A phenylalanine on a helix of the target lies at the heart of this binding site, its ring offering a nonpolar surface beside an accessible strand. The target is the cytotoxic translational repressor of a toxin-antitoxin stability system from Cyanophyceae, and the binder is a nanobody of 122 residues.

Target sequence: MLAVNREVRYAKSFLIDLKNLEPAAYQRVYNFVFIEFADKSPLHCLPELRQLDSDGIFHRFTLDNYLIGIEIRGQIVKFLRVVPMPDV

Starting nanobody: QLQLVESGGGLVQPGGSLRLSCEASGFTSGIILMGWYRQAPGKQRELVAFITSGGFTDYADSVKGRFTISRDNAKNTVYLQMNSLRPEDTAIYYCATKKLTDGGTLVLERYWGKGTPVTVSS

Folding the sequences together gives this model.
Amino acid sequence: MLAVNREVRYAKSFLIDLKNLEPAAYQRVYNFVFIEFADKSPLHCLPELRQLDSDGIFHRFTLDNYLIGIEIRGQIVKFLRVVPMPDV
Amino acid sequence: QLQLVESGGGLVQPGGSLRLSCEASGFTSGIILMGWYRQAPGKQRELVAFITSGGFTDYADSVKGRFTISRDNAKNTVYLQMNSLRPEDTAIYYCATKKLTDGGTLVLERYWGKGTPVTVSS
């Protein structure tokens, strides 16, 4: 595993989404994005990472029952949204 | 800028206790969490414990029940009480903060102290 020290950013929409999560989910996602990911920034370790656009800028990954949208531009990773996974 | 100064490290026997302190000074606005990391020789730096601005605490599994993190907001100081110390706790302990700076989008900044060595040995 390569340790990459990327700049991490957060859209204000991500913080709003985060604050609207149930308490246990809030803490799980908080720990992941501000501790686990922010410490190591390991893109290749993101669960079920999927590219959404042809230019490879927008991605999503899963954390438990949540989809997390991110933007990757060079050494900058920006968290955009966190939403519950659809039931289906 | 923000500065972090650690103290309280030293040499202690197995089963002993130490209390680490870290004082934050300078531009402390926007701090979302403060914590302790450690790095033993030849190992990667690892999280030990953290406390958020809202008072939530969490710990690495290896130290749960033995270490306690606490915060004195009036002094911008966090403490790590380390009890029942073991030889595997030997490391350099670093105080760290994470801060969000608003420049149109929120940017995560990470700040580190210089570290305080802890040695647990007979």

Residues are numbered sequentially along each chain, without an antibody numbering scheme. All structures and outcomes here are computed rather than measured.

In the starting model, the nanobody's CDR1 and CDR2 loops rest against the target's helical face, around that phenylalanine, Phe34, and its neighbours Tyr30 and Ile35. CDR3 runs beside the target's strand, pairing with the backbone of Val8 and Tyr10. Each candidate makes one substitution in the current lead, initially this nanobody, and replaces it only if it ranks higher.

The first candidate changes threonine 52 to tyrosine in CDR2, and the binder is predicted to bind much less readily. Thr52 sits against the target's Tyr30, whereas the variant cannot be placed on the target with confidence. A large ring probably needs more room than this spot allows.

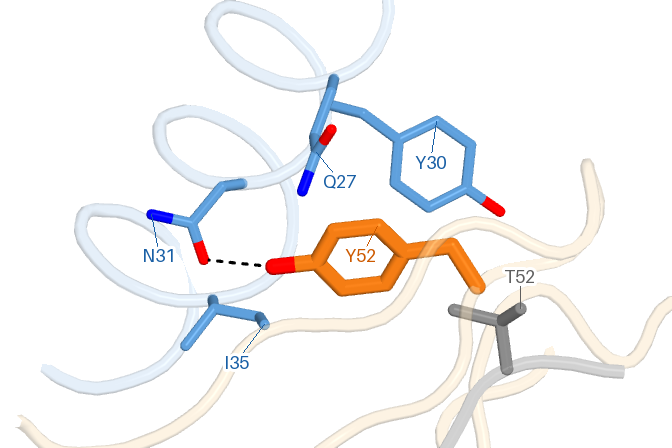
Threonine 52 to tyrosine, with the old side chain in gray, the new one in orange, and the target's Gln27, Tyr30, Asn31 and Ile35 in blue. These views use one predicted model apiece and draw its polar contacts as dashes; some don't hold up in repeat predictions, and the text doesn't count them.

Changing arginine 110 to glycine in CDR3 brings a large predicted loss in complex formation. Arg110 hydrogen bonds to the target's backbone at Arg6 and Ala38. Glycine has no side chain to span that distance and also loosens the loop, either of which could explain why no reliable complex emerges.

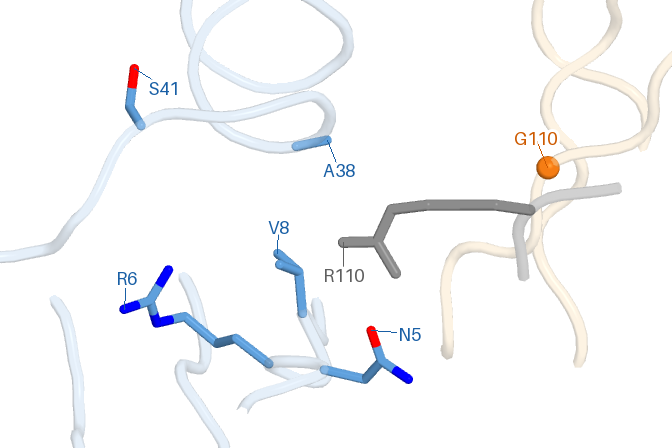
Arginine 110 to glycine, near the target's Arg6, Val8 and Ala38.

With leucine 33 changed to tyrosine in CDR1, modelled binding is far weaker than for the current lead. Leu33 nestles against the target's Tyr30 and Ile35. The variant has no dependable arrangement to inspect, but a rigid ring with a polar tip seems ill suited to this nonpolar niche.

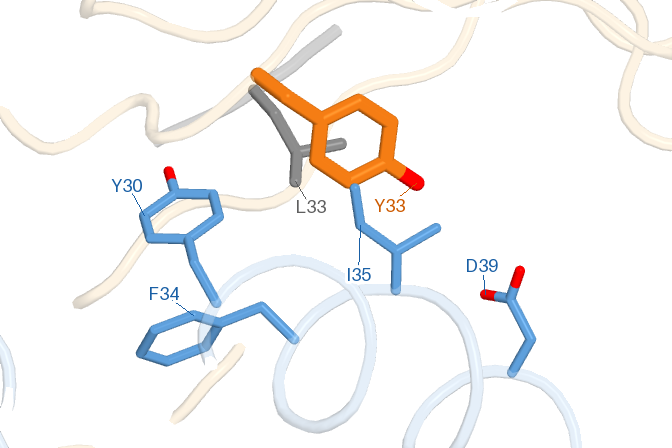
Leucine 33 to tyrosine, beside the target's Tyr30, Phe34 and Ile35.

The next candidate takes arginine 110 to lysine, and is expected to bind about as readily as before. Lysine keeps the hydrogen bond to the target's Ala38 backbone but gives up the one to Arg6, while the binder's Lys98 loses touch with Ala38. A long hydrogen bond donor appears sufficient. With no gain, the lead keeps arginine.

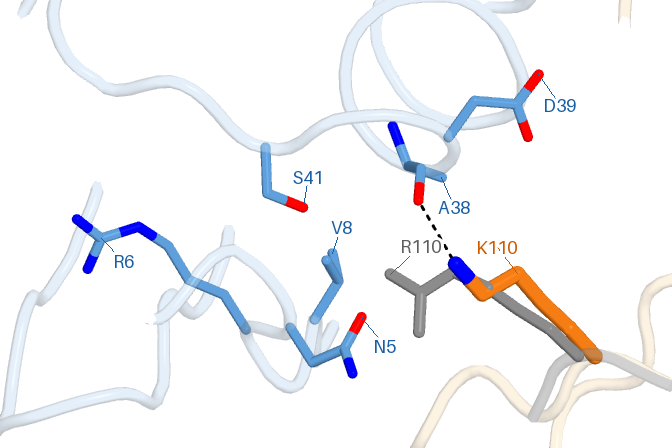
Arginine 110 to lysine, with the target's Arg6, Ala38 and Asp39.

For threonine 105 to tyrosine in CDR3, the computed consequence is a large loss in binding. Thr105 lies against the target's Arg9 and hydrogen bonds to the backbone of Tyr10. Tyrosine leaves the binder's placement uncertain, perhaps because it is too bulky to sit so close to the strand.

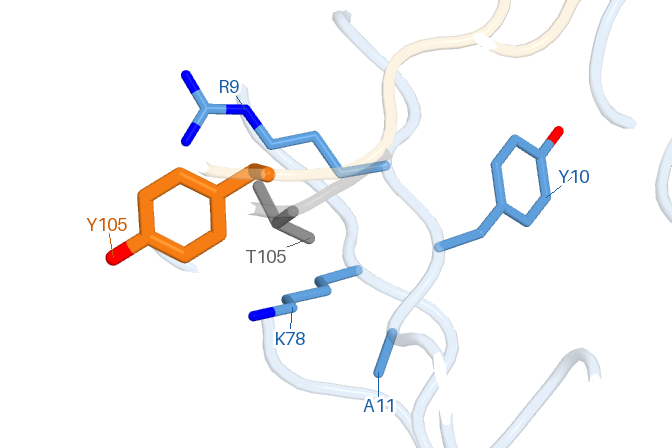
Threonine 105 to tyrosine, beside the target's Arg9, Tyr10, Ala11 and Lys78.

With leucine 108 changed to valine, also in CDR3, predicted binding is much weaker. Leu108 pairs its backbone with the target's Val8 and makes nonpolar contact with Val8 and Ala38, linking strand and helix. No trustworthy model results for valine, which is shorter and may be unable to fill the space between them.

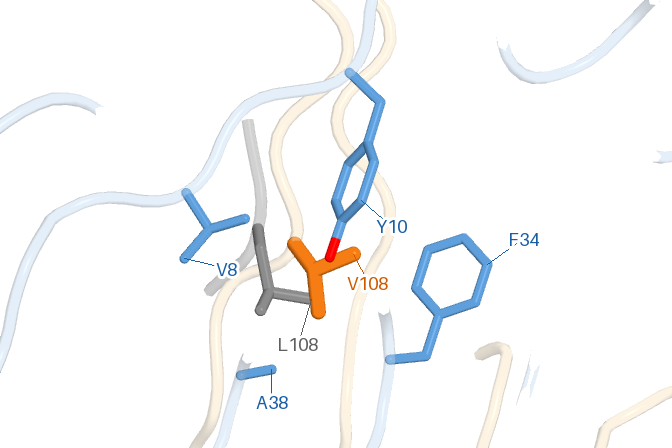
Leucine 108 to valine, overlaid on the earlier design's pose among the target's Val8, Tyr10, Phe34 and Ala38.

When arginine 110 goes to aspartate, the binder is predicted to engage the target far less readily. The arginine's bonds to the target's Arg6 and Ala38 give way to an unresolved interface. A short, negatively charged side chain cannot donate hydrogen bonds to backbone carbonyls, which is a likely cause.

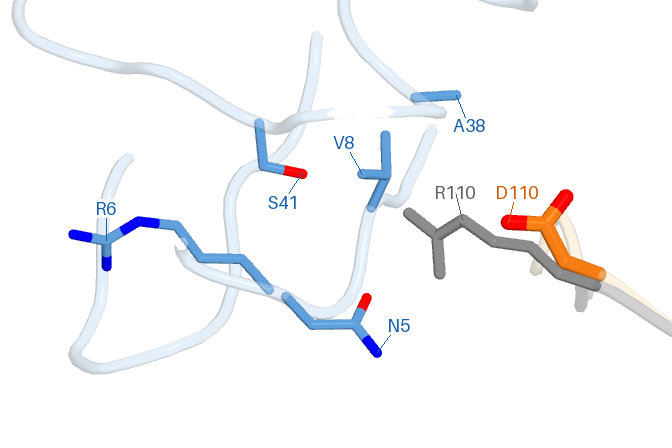
Arginine 110 to aspartate, overlaid on the earlier design's pose near the target's Arg6 and Ala38.

Changing arginine 110 to tyrosine makes no appreciable difference to modelled complex formation, so the lead stands. Tyrosine loses the bond to the target's Arg6 but still reaches the Ala38 backbone, and adds hydrogen bonds to the backbone and side chain of Asp39. The binder's Lys98 and Leu108 both lose contact with Ala38. Reach and a donor group seem to matter more here than positive charge.

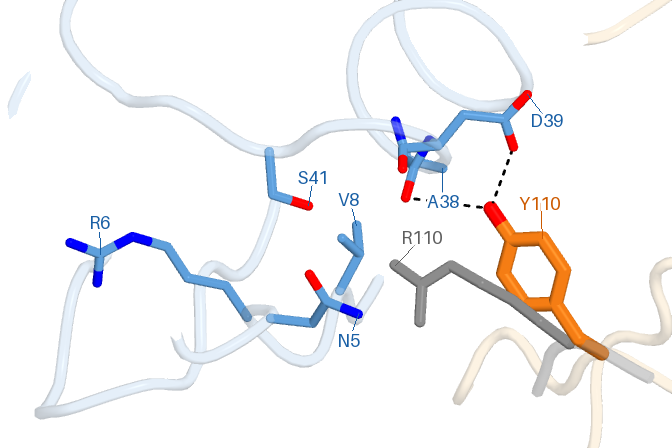
Arginine 110 to tyrosine, with the target's Arg6, Ala38 and Asp39.

With valine 107 changed to isoleucine in CDR3, predicted binding is stronger than for the current lead. Both side chains lie across the target's Glu7 and Arg9, so the contacts alone do not explain the gain. The extra carbon may cover more of the nonpolar stems of those charged residues. Ile107 is carried forward.

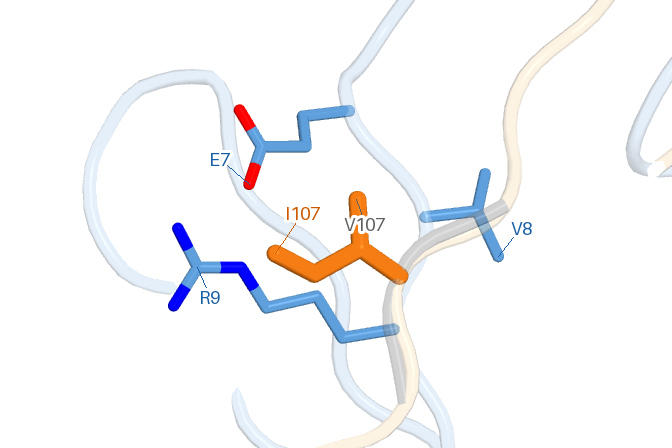
Valine 107 to isoleucine, against the target's Glu7, Val8 and Arg9.

The following candidate changes phenylalanine 50 to arginine in CDR2, and is expected to bind much less readily. Phe50 leans on the target's Ile35, and with arginine the model settles on no convincing complex. Placing a charge against that hydrocarbon side chain is probably costly.

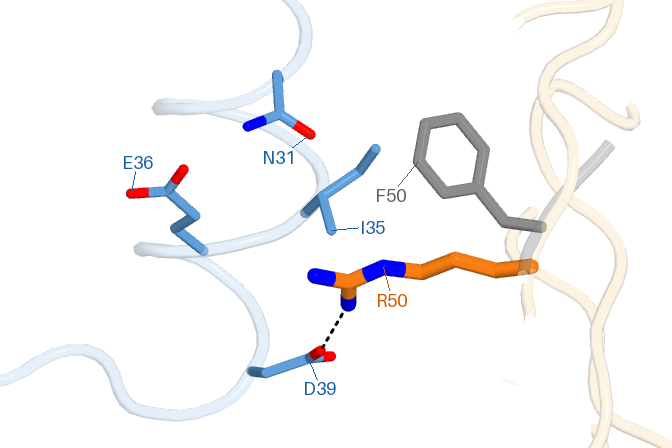
Phenylalanine 50 to arginine, near the target's Asn31, Ile35, Glu36 and Asp39.

Taking isoleucine 107 to leucine leaves predicted complex formation essentially unchanged. Leucine covers the same Glu7 and Arg9 of the target. Nearby, the binder's Thr105 gains a hydrogen bond to Arg9, while its Leu106 stops packing against the target's Tyr10. Since the isomers perform alike, size may count for more than branching. The lead retains isoleucine.

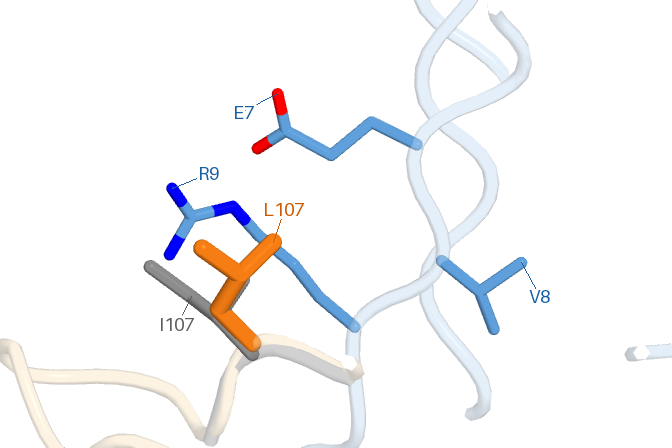
Isoleucine 107 to leucine, against the target's Glu7, Val8 and Arg9.

With threonine 52 changed to phenylalanine, computed binding is far weaker. The threonine touches the target's Tyr30, but the variant has no well-defined position on the target. Phenylalanine fares as tyrosine does here, which points to the bulk of the ring rather than to tyrosine's hydroxyl.

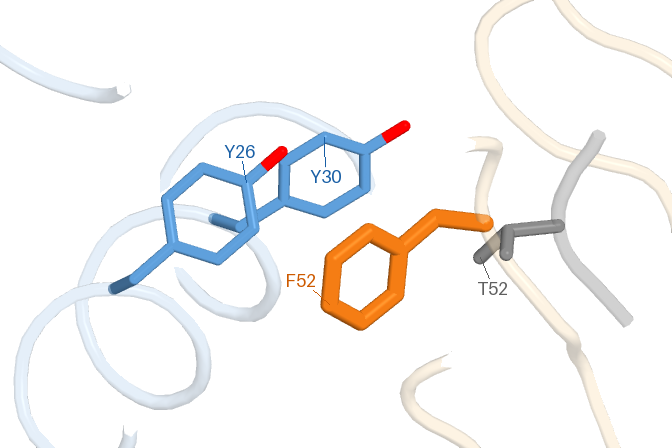
Threonine 52 to phenylalanine, beside the target's Tyr26 and Tyr30.

After arginine 110 is changed to serine, the binder is predicted to bind much less readily. No credible interface is modelled. Serine can donate a hydrogen bond, but is presumably too short to reach the target's Ala38 backbone as arginine, lysine and tyrosine do.

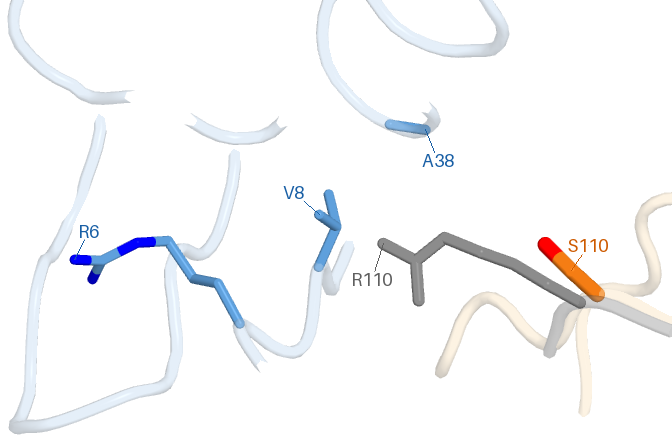
Arginine 110 to serine, near the target's Arg6, Val8 and Ala38.

For phenylalanine 56 to arginine in CDR2, the predicted consequence is a gain in complex formation. Arginine preserves the contact with the target's Gln27 and adds a hydrogen bond to Asn31, which now also bonds to the binder's Asp58. These amide residues appear to suit a polar partner, enough to outweigh the binder's Lys98 losing its packing against the target's Phe34 and Ala38. Arg56 joins Ile107 in the current lead.

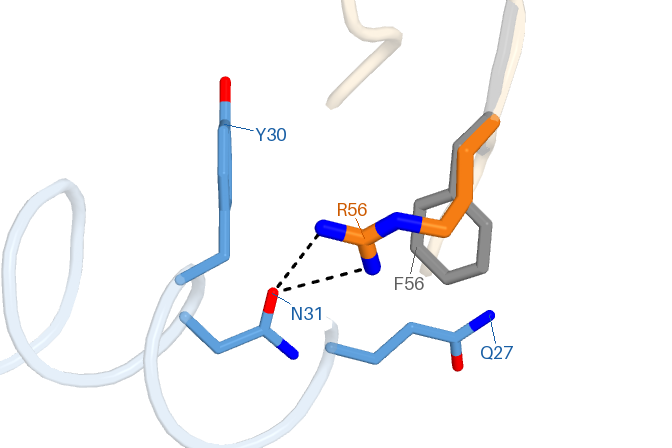
Phenylalanine 56 to arginine, with the target's Gln27, Tyr30 and Asn31.

With lysine 98 changed to valine in CDR3, modelled binding is far weaker than for this lead. Lys98 forms a salt bridge with the target's Asp39 and a hydrogen bond to the backbone of Phe34. A valine side chain can make neither, which plausibly accounts for the lack of a reliable complex.

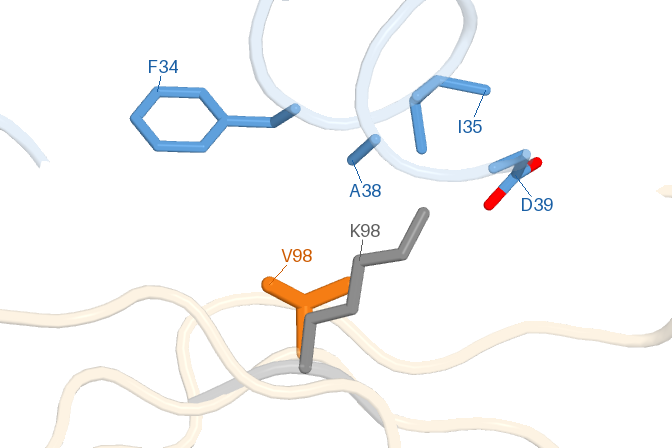
Lysine 98 to valine, overlaid on the earlier design's pose beside the target's Phe34, Ala38 and Asp39.

Another candidate takes threonine 105 to serine, and is expected to bind much as before. Serine gives up the contact with the target's Arg9 and the hydrogen bond to the Tyr10 backbone, touching Lys78 instead. Set beside the tyrosine result, this suggests that small size matters more than any particular contact. Threonine stays.

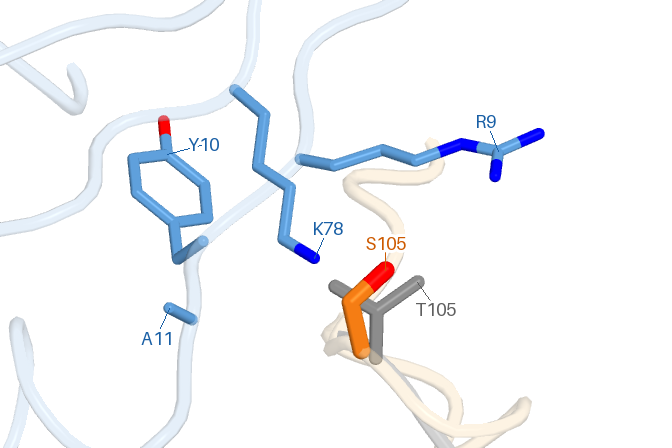
Threonine 105 to serine, beside the target's Arg9, Tyr10, Ala11 and Lys78.

Changing phenylalanine 50 to asparagine brings a large computed loss in binding. The ring that covers the target's Ile35 is gone, and the binder's placement becomes doubtful. Because neutral asparagine fares as poorly as arginine, the shared problem is probably the missing nonpolar surface, beyond any effect of charge.

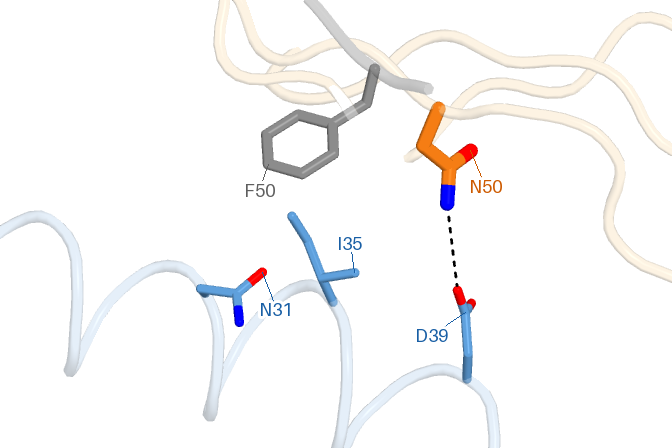
Phenylalanine 50 to asparagine, near the target's Asn31, Ile35 and Asp39.

With leucine 33 changed to isoleucine, predicted binding is about the same as for the current lead. Isoleucine still meets the target's Tyr30 and Ile35 and also touches Phe34, as the binder's Lys98 does once more. The niche apparently accepts either aliphatic shape, but the added contacts bring no advantage, and leucine remains.

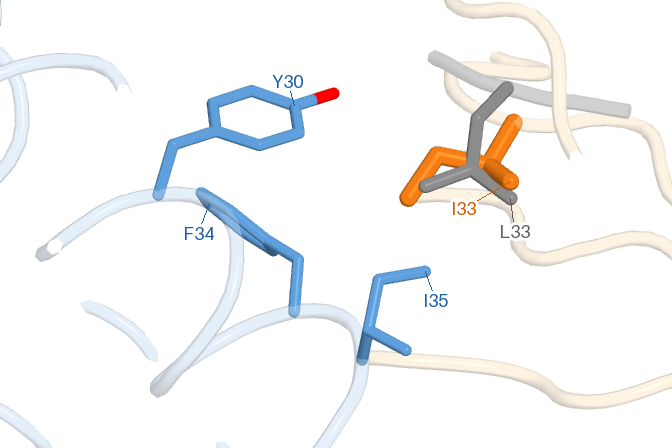
Leucine 33 to isoleucine, beside the target's Tyr30, Phe34 and Ile35.

When leucine 106 goes to methionine in CDR3, the binder is predicted to bind more readily. Backbone pairing with the target's Tyr10 and contact with Leu15 persist, while side-chain packing shifts from Tyr10 to Lys12. The binder's Thr105 loses its hydrogen bond to the Tyr10 backbone. Flexible, unbranched methionine may fit better along the stem of the target's lysine, and the substitution is kept.

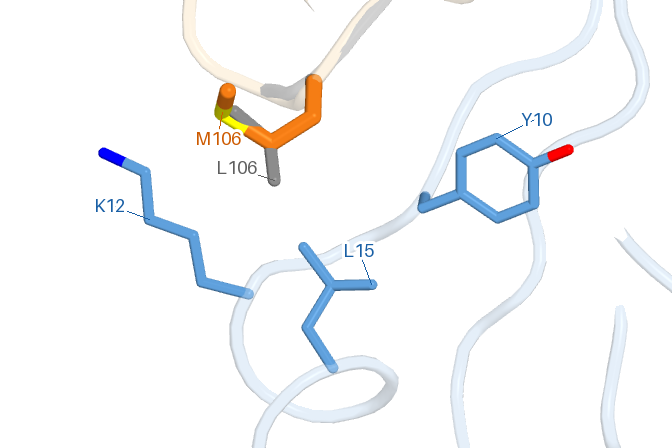
Leucine 106 to methionine, with the target's Tyr10, Lys12 and Leu15.

The best design overall combines valine 107 to isoleucine, phenylalanine 56 to arginine and leucine 106 to methionine. Its interface is modelled with confidence, and its predicted binding is far better than that of the starting nanobody.

Final sequence: QLQLVESGGGLVQPGGSLRLSCEASGFTSGIILMGWYRQAPGKQRELVAFITSGGRTDYADSVKGRFTISRDNAKNTVYLQMNSLRPEDTAIYYCATKKLTDGGTMILERYWGKGTPVTVSS

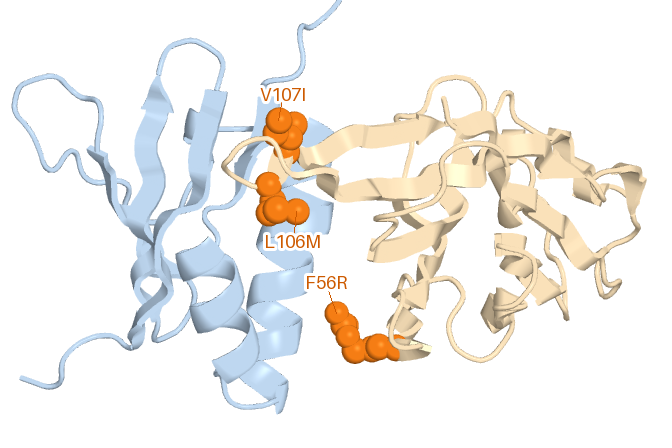
The whole final complex, with the target in pale blue, the binder in pale orange, and the substituted side chains Arg56, Met106 and Ile107 as orange spheres.

Along the target's strand, the predictions favor a CDR3 that pairs its backbone with Val8 and Tyr10 and carries sizeable nonpolar side chains: methionine at binder position 106, isoleucine or leucine at 107, and leucine at 108. Position 105 does best with a small residue, threonine or serine.

On the helical face, they favor leucine or isoleucine at binder position 33, phenylalanine at 50 and a compact threonine at 52, together covering the target's Tyr30 and Ile35. Polar residues border this patch. The binder's Arg56 and Asp58 meet the target's Asn31, its Lys98 pairs with the target's Asp39, and a long donor at 110, whether arginine, lysine or tyrosine, reaches the target's Ala38 backbone. The binder's Ile32, Tyr37, Leu100 and Asp102 also make contact, though no candidate tests them or Asp58.

The substitutions to avoid, according to the models, are aromatic rings at binder positions 33, 52 and 105, polar replacements for the ring at 50, and shortened side chains at 98, 108 and 110.